# Mutating a minibinder against a Chryseobacterium YopX domain protein

The target is a YopX protein domain-containing protein from Chryseobacterium.

Target sequence: MGLKQPYKIRVSFDDIGHGETAAEEFFYNNEHFNGYLVFDYHPNGTIMYEEEIRNGVVMGWVNEYYDNGIMKREKICVYSIQNSIMFRTFDEDGKETDFGLLISPETYEQYLSEYHLLD

Starting binder sequence: SNETEEERQAKQRAESEKAMAEARALLASDETDPEEFLRRVNVIVYHARRNIDVRELAFQVVGVVESDDPMDADSIQRIRRLLEQILATLEAQ

Here is the predicted structure of the unmutated complex.
């Protein structure tokens, strides 16, 4: 069972507005998007991969799922998808198989609070 | 949008194919014009960044393109190596 992530709306990559430049910026209803952007789906139509967007940029939770809808991997990225601070993986029954912090536990707890990363 | 799953997958394949085609062309060329080289790199990244298997590599390319000296020899070589990795990953799919 993964951490209790905040509820946010989901929008498919095909439905999102975005700029034409290499610098990614995402829009929805003519405003900077806040929510989960779904990049890919399994062949059966369930979500495969999504990234949290805050104020139009990738920031927060990055989630991958099995085709049965169970979390496969959750991680937290701050400032950039290349800057992961935590990851957790699960098996197809939802049992945690791995966990890692990529920063000190104290900084991790500060970021969870500062960026409102838990529900 | 009321897109079918087949339509969504076709769009995704089309994006990957555009990235692969342009990457193949650029990597096979001896492009020496800095402005044209960077323009072609940005086209590759724009089409590749949706693909989750290469998304982090695409952001590494953006990091070099947006650096203080993206056209120095070391930066160009790093961009070419990252594009080779992107192409290889997309072709393996």
């Amino acid at each position: 069972m993964g951490l209790k992530q905040p509820y946010k709306i989901r929008v498919s990559f095909d439905d999102i507005g975005h700029g034409e430049t290499a610098a990614e910026e995402f829009f929805y209803n003519n405003e900077h998007f806040n929510g989960y952007l779904v990049f890919d789906y399994h062949p059966n139509g369930t979500i495969m991969y999504e990234e949290e967007i805050r104020n139009g940029v990738v920031m927060g939770w990055v989630n991958e799922y099995y085709d049965n809808g169970i979390m496969k991997r959750e991680k937290i990225c701050v400032y950039s998808i290349q800057n992961s601070i935590m990851f957790r993986t699960f098996d197809e029954d939802g049992k945690e198989t791995d966990f890692g912090l990529l920063i000190s536990p104290e900084t991790y707890e500060q970021y969870l609070s500062e960026y409102h990363l838990l529900d | 949008s009321n897109e079918t799953e087949e339509e969504r997958q076709a769009k995704q394949r089309a994006e990957s194919e555009k990235a692969m085609a342009e990457a193949r062309a650029l990597l096979a060329s001896d492009e020496t014009d800095p402005e044209e080289f960077l323009r072609r790199v940005n086209v590759i990244v724009y089409h590749a960044r949706r693909n989750i298997d290469v998304r982090e590599l695409a952001f590494q390319v953006v990091g070099v393109v947006e650096s203080d000296d993206p056209m120095d020899a070391d930066s160009i070589q790093r961009i070419r190596r990252l594009l080779e990795q992107i192409l290889a990953t997309l072709e393996a799919q």

Every structure here, and every verdict on whether a mutation strengthens, weakens or preserves binding, is computed rather than measured.

## R50M

R50M in the binder is expected to lower affinity for the target. In the starting design, R50 reaches from a loop to lie against target F13 and form a salt bridge with target D14. Methionine could still cover an aromatic ring, but it has no charge to offer the aspartate. That is a plausible cause, though the variant cannot be placed reliably on the target.

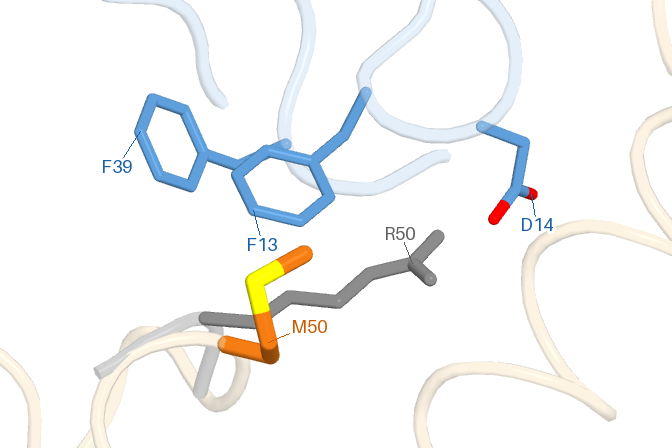
R50M overlaid on the earlier design's pose, with the old side chain in gray, the new one in orange and target F13, D14 and F39 in blue. In every panel, a dashed line is a polar contact in that particular model; only those that persist from model to model count as bonds in the text.

## I52L

Put simply, I52L is predicted to make this binder stick to the target less tightly. The loop residue I52 nestles against target M48 and Y49, while the leucine version yields no trustworthy bound structure. The two side chains are the same size and similarly hydrophobic but branch at different carbons, which suggests that shape matters on this patch.

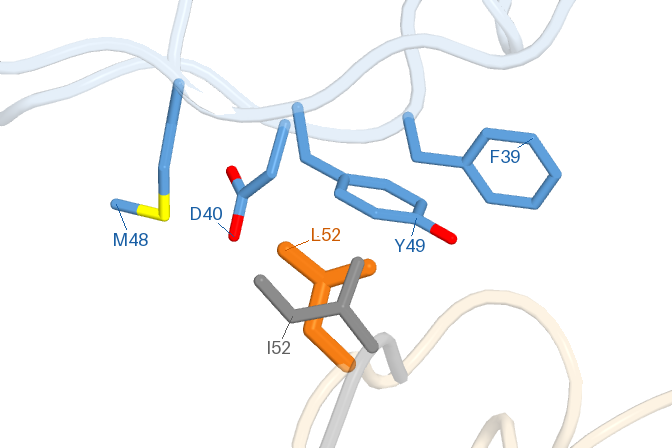
I52L beside target F39, D40, M48 and Y49.

## E56L

The E56L form of the binder is modelled as gripping the target less tightly. E56, on helix 3, makes a salt bridge with target K75. Where the leucine would sit is uncertain, but it cannot pair with a lysine, so the missing charge is the likely cost.

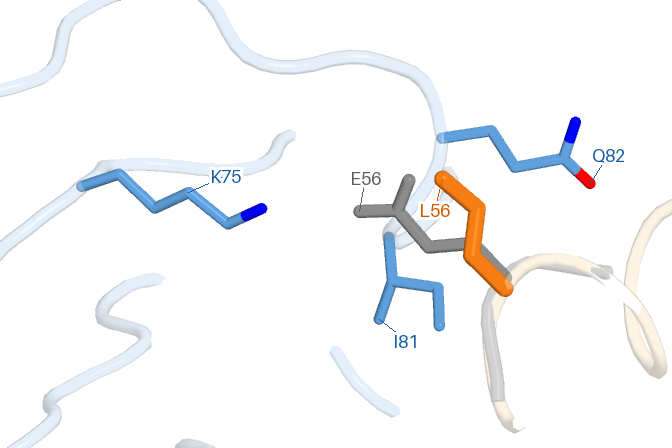
E56L superimposed on the earlier design's pose, near target K75, I81 and Q82.

## Q12I

Q12I in the binder is expected to lower affinity for the target sharply. Q12, on helix 1, hydrogen-bonds to target D40, and with isoleucine there is no dependable picture of the complex. The mutation both removes a hydrogen bond and puts a branched, oily group beside a carboxylate. This variant alone cannot separate those effects.

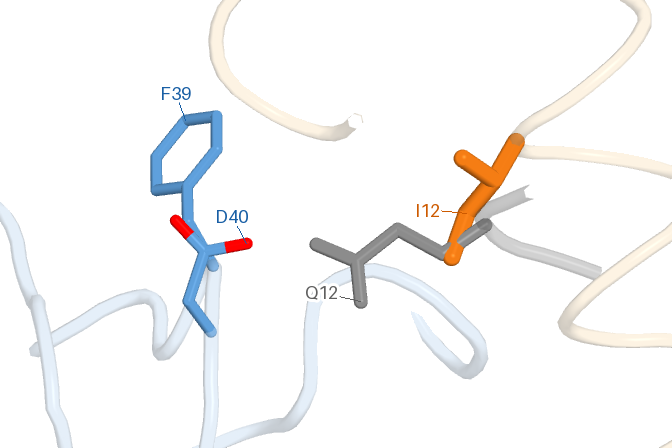
Q12I next to target F39 and D40.

## F59N

In short, the prediction is that F59N makes this binder stick less tightly. The F59 ring on helix 3 rests against target E24, I81 and Q82. The variant's own contacts are unresolved, but polar asparagine is probably a poor neighbor for target I81, and it is also less comfortable in a helix.

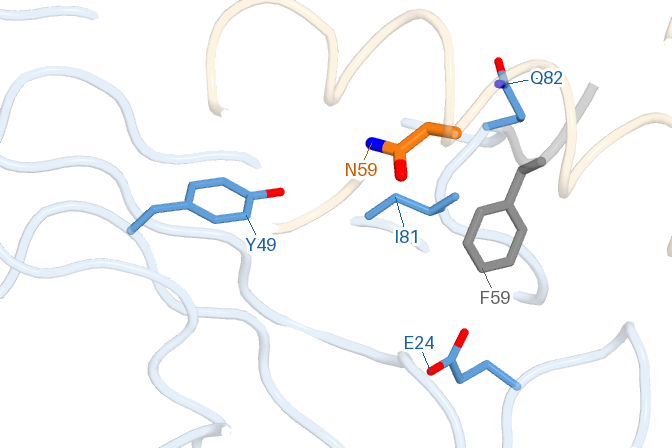
F59N among target E24, Y49, I81 and Q82.

## R8L

The R8L form of the binder is predicted to grip the target far less tightly. From helix 1, R8 forms a salt bridge with target D40, hydrogen-bonds to the backbone of target Y41 and leans on that same tyrosine. Leucine could reproduce only the packing, which may be why no convincing binding mode emerges. The starting design remains the current lead.

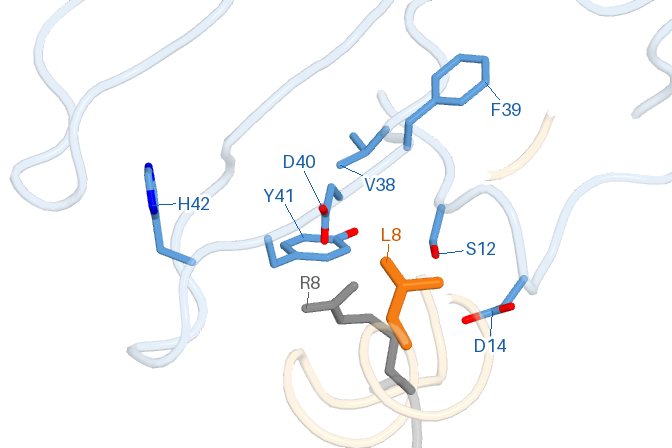
R8L laid onto the earlier design's pose, with target residues including D14, D40 and Y41.

## E5Y

E5Y in the binder is expected to raise affinity for the target. E5, on helix 1, only grazes target Y41, H42, P43 and G45, whereas tyrosine settles against H42 and P43. Aromatic rings pair well with histidine and proline, and the added packing seems to matter more than the hydrogen bond from binder Q12 to target D40, which drops out of this model. The variant becomes the current lead.

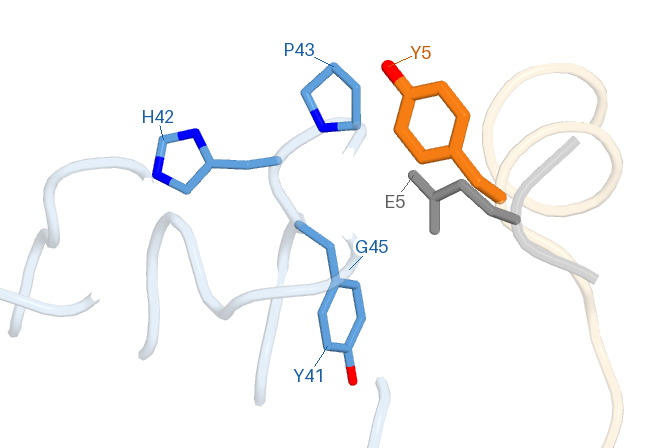
E5Y alongside target Y41, H42, P43 and G45.

## F59A

Put simply, F59A is computed to make this binder stick to the target more tightly. Alanine gives up the ring's contact with target E24 but still touches I81 and Q82, and its backbone hydrogen-bonds to Q82. Elsewhere, binder N42 gains packing with target T21 and a hydrogen bond to the backbone of A22. Binder R49 loses its packing and salt bridge with target E24, and binder R55 its packing with target E51.

Since asparagine fared worse at position 59, shrinking the side chain is not enough. A small, nonpolar, helix-friendly residue may let the binder seat itself differently. F59A joins E5Y in the current lead.

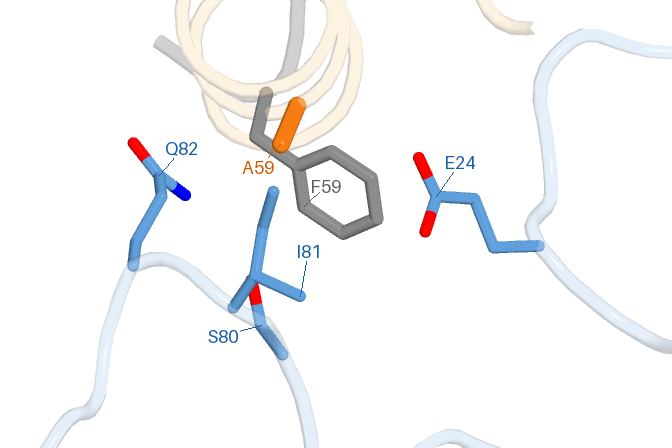
F59A with target E24, S80, I81 and Q82.

## N42D

The N42D form of the binder is expected to grip the target much less tightly. N42, on helix 2, fits against target T21 and A22 and hydrogen-bonds to the A22 backbone. Aspartate has nearly the same shape, but it cannot donate a hydrogen bond and brings negative charge toward an already acidic target loop. Either could be responsible, and there is no reliable structure of the variant to decide between them.

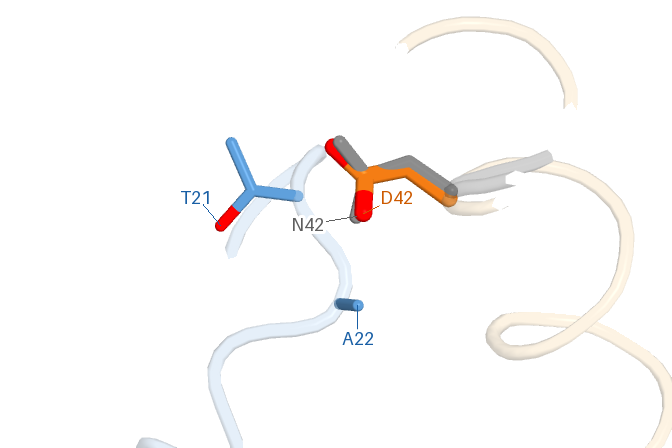
N42D overlaid on the earlier design's pose, beside target T21 and A22.

## E3L

E3L in the binder is predicted to raise affinity for the target. E3, in the N-terminal loop, holds its negative charge close to target D14, while leucine simply rests against that residue. Binder S1 also gains a backbone hydrogen bond to target D15, and binder R8 a salt bridge with target D14. Relieving the repulsion probably lets this end of the chain settle in. The current lead now carries E3L/E5Y/F59A.

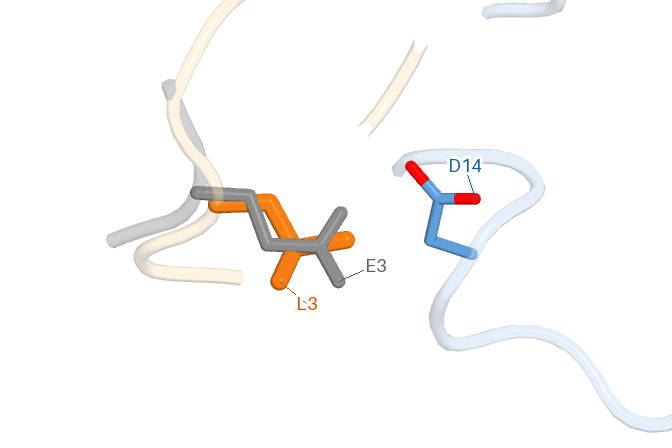
E3L next to target D14.

## K11R

In plain terms, K11R is expected to leave this binder sticking about as before. K11, on helix 1, hardly reaches target D14, whereas arginine forms a salt bridge with it. Meanwhile, the hydrogen bond between binder Q12 and target D40, present again in the current lead, disappears. Target D14 already pairs with binder R8 and R50, so a third partner may add little. The mutation is not kept.

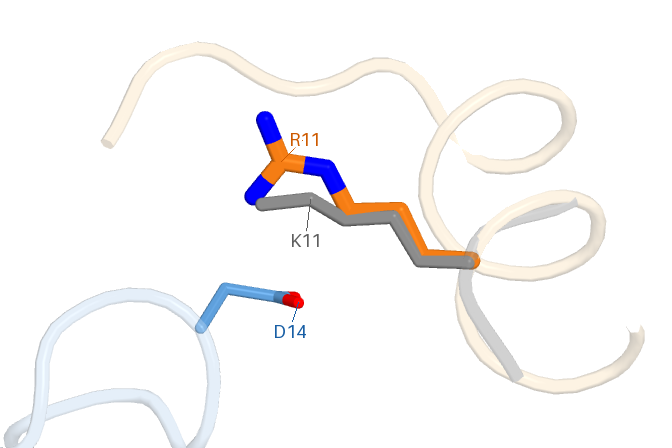
K11R near target D14.

## R8Y

The R8Y form of the binder is modelled as gripping the target far less tightly. In the current lead, R8 forms a salt bridge with target D14 and lies along Y41. Tyrosine, like leucine before it, leaves the binder without a well-defined position. With both an aromatic and an aliphatic replacement faring badly, arginine's charge and reach appear important here.

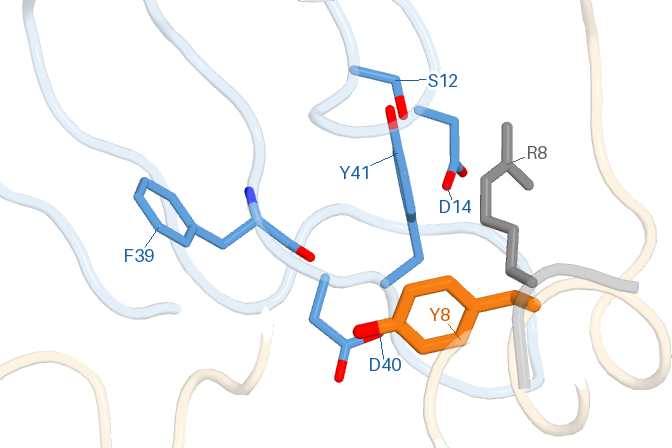
R8Y set on the earlier design's pose, with target residues including D14, D40 and Y41.

## R50E

R50E in the binder is expected to lower affinity for the target steeply. R50 still contacts target F13 and pairs with D14, so glutamate would turn an attraction into a repulsion. The variant's bound arrangement is uncertain, but the result agrees with R50M: removing the positive charge appears costly, and so does reversing it.

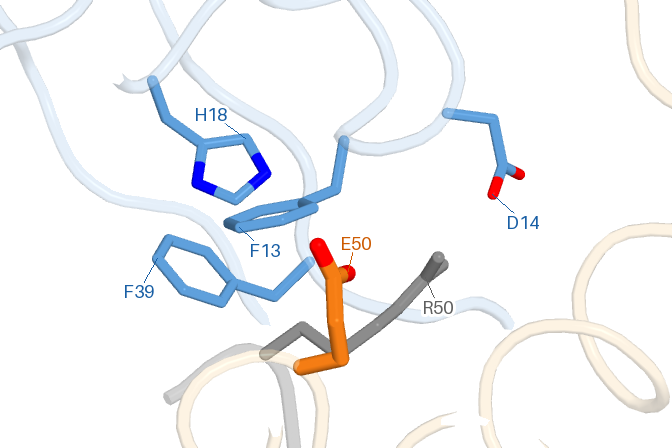
R50E superimposed on the earlier design's pose, near target F13, D14, H18 and F39.

## L3H

Put simply, L3H is predicted to make this binder stick less tightly. Histidine touches target D14 from the N-terminal loop, as leucine does, but the two contacts that arrived with leucine vanish: binder S1 to target D15, and binder R8 to target D14. Removing glutamate's charge may therefore be only part of leucine's benefit, with its shape or hydrophobicity also helping to position the loop. L3 stays.

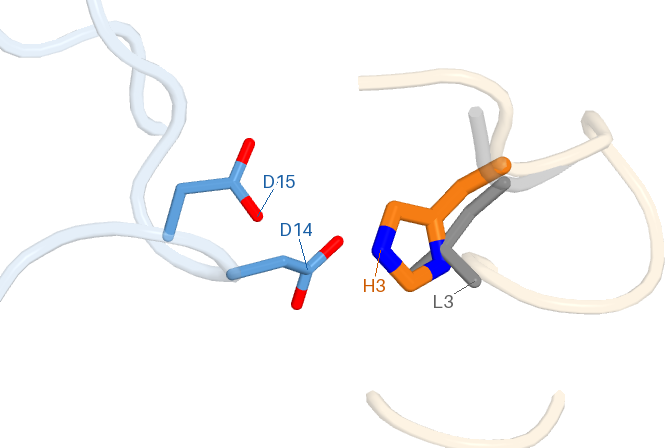
L3H beside target D14 and D15.

## Q12S

The Q12S form of the binder is computed to grip the target about as tightly as the current lead. Serine loses the hydrogen bond to target D40 and finds no lasting partner. Binder R49 gains contact with target F13 but loses a hydrogen bond to H18, and binder V65 takes over from V45 against target A22.

The bond to target D40 thus looks dispensable, so the large penalty for Q12I more likely reflects isoleucine's branched, nonpolar bulk. The current lead keeps Q12.

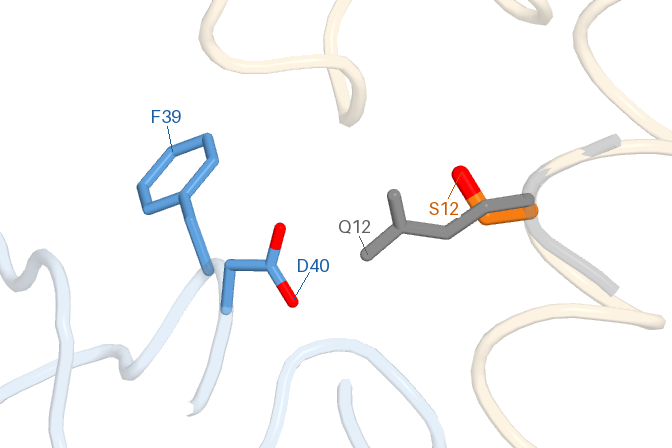
Q12S with target F39 and D40.

## E66Y

E66Y in the binder is expected to lower affinity for the target greatly. E66, on helix 3, only brushes target A23, and tyrosine does little more against T21, A22 and A23, so the direct contacts do not explain the drop.

Nearby, binder N42 shifts its hydrogen bond from the backbone of target A22 to that of T21, and binder V45 moves from target A22 to A23. Binder R49 gains a salt bridge with target E24, while binder Q12 loses its bond to target D40. The ring may nudge the binder out of register with this target loop. The mutation is dropped.

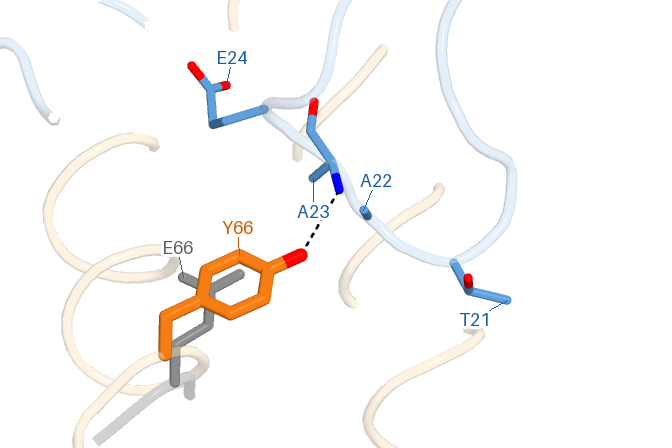
E66Y alongside target T21, A22, A23 and E24.

## The final design

The best design in the series is E3L/E5Y/F59A. It is predicted to bind far better than the starting design, and its interface is modelled with confidence.

Final binder sequence: SNLTYEERQAKQRAESEKAMAEARALLASDETDPEEFLRRVNVIVYHARRNIDVRELAAQVVGVVESDDPMDADSIQRIRRLLEQILATLEAQ

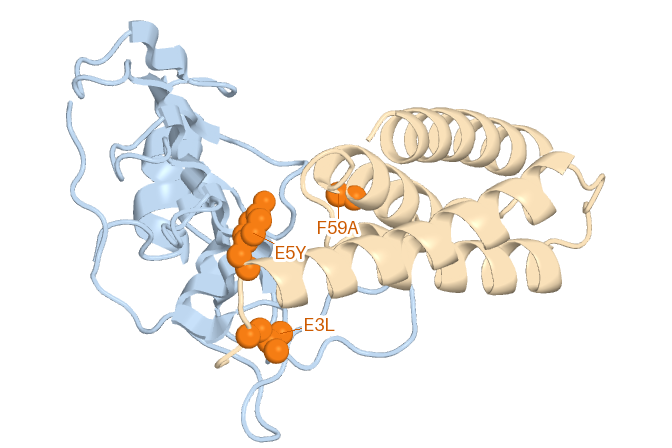
The whole final complex, with the target in pale blue, the binder in pale orange and the side chains of E3L/E5Y/F59A as orange spheres.

## What this target wants from a binder

The predictions favor charges that complement the target. Binder positions 8 and 50 do best with arginine, each pairing with target D14 while lying against an aromatic residue, and position 56 prefers glutamate to leucine opposite target K75. Binder Y46, R49 and R55 also make extensive modelled contacts, though no variant tests them.

Shape counts as well. On the binder, the models favor leucine at 3 against target D14, tyrosine at 5 against target H42 and P43, isoleucine at 52 on target F39, M48 and Y49, and a small alanine at 59 beside target I81 and Q82. Position 42 calls for a neutral amide that can bond to the backbone of target A22, while position 12 accepts either glutamine or serine.

The predictions argue against acidic residues at binder positions 3, 42 and 50, and against uncharged replacements for R8 or R50. They also disfavor histidine at 3, isoleucine at 12, leucine at 52, asparagine at 59 and a bulky tyrosine at 66.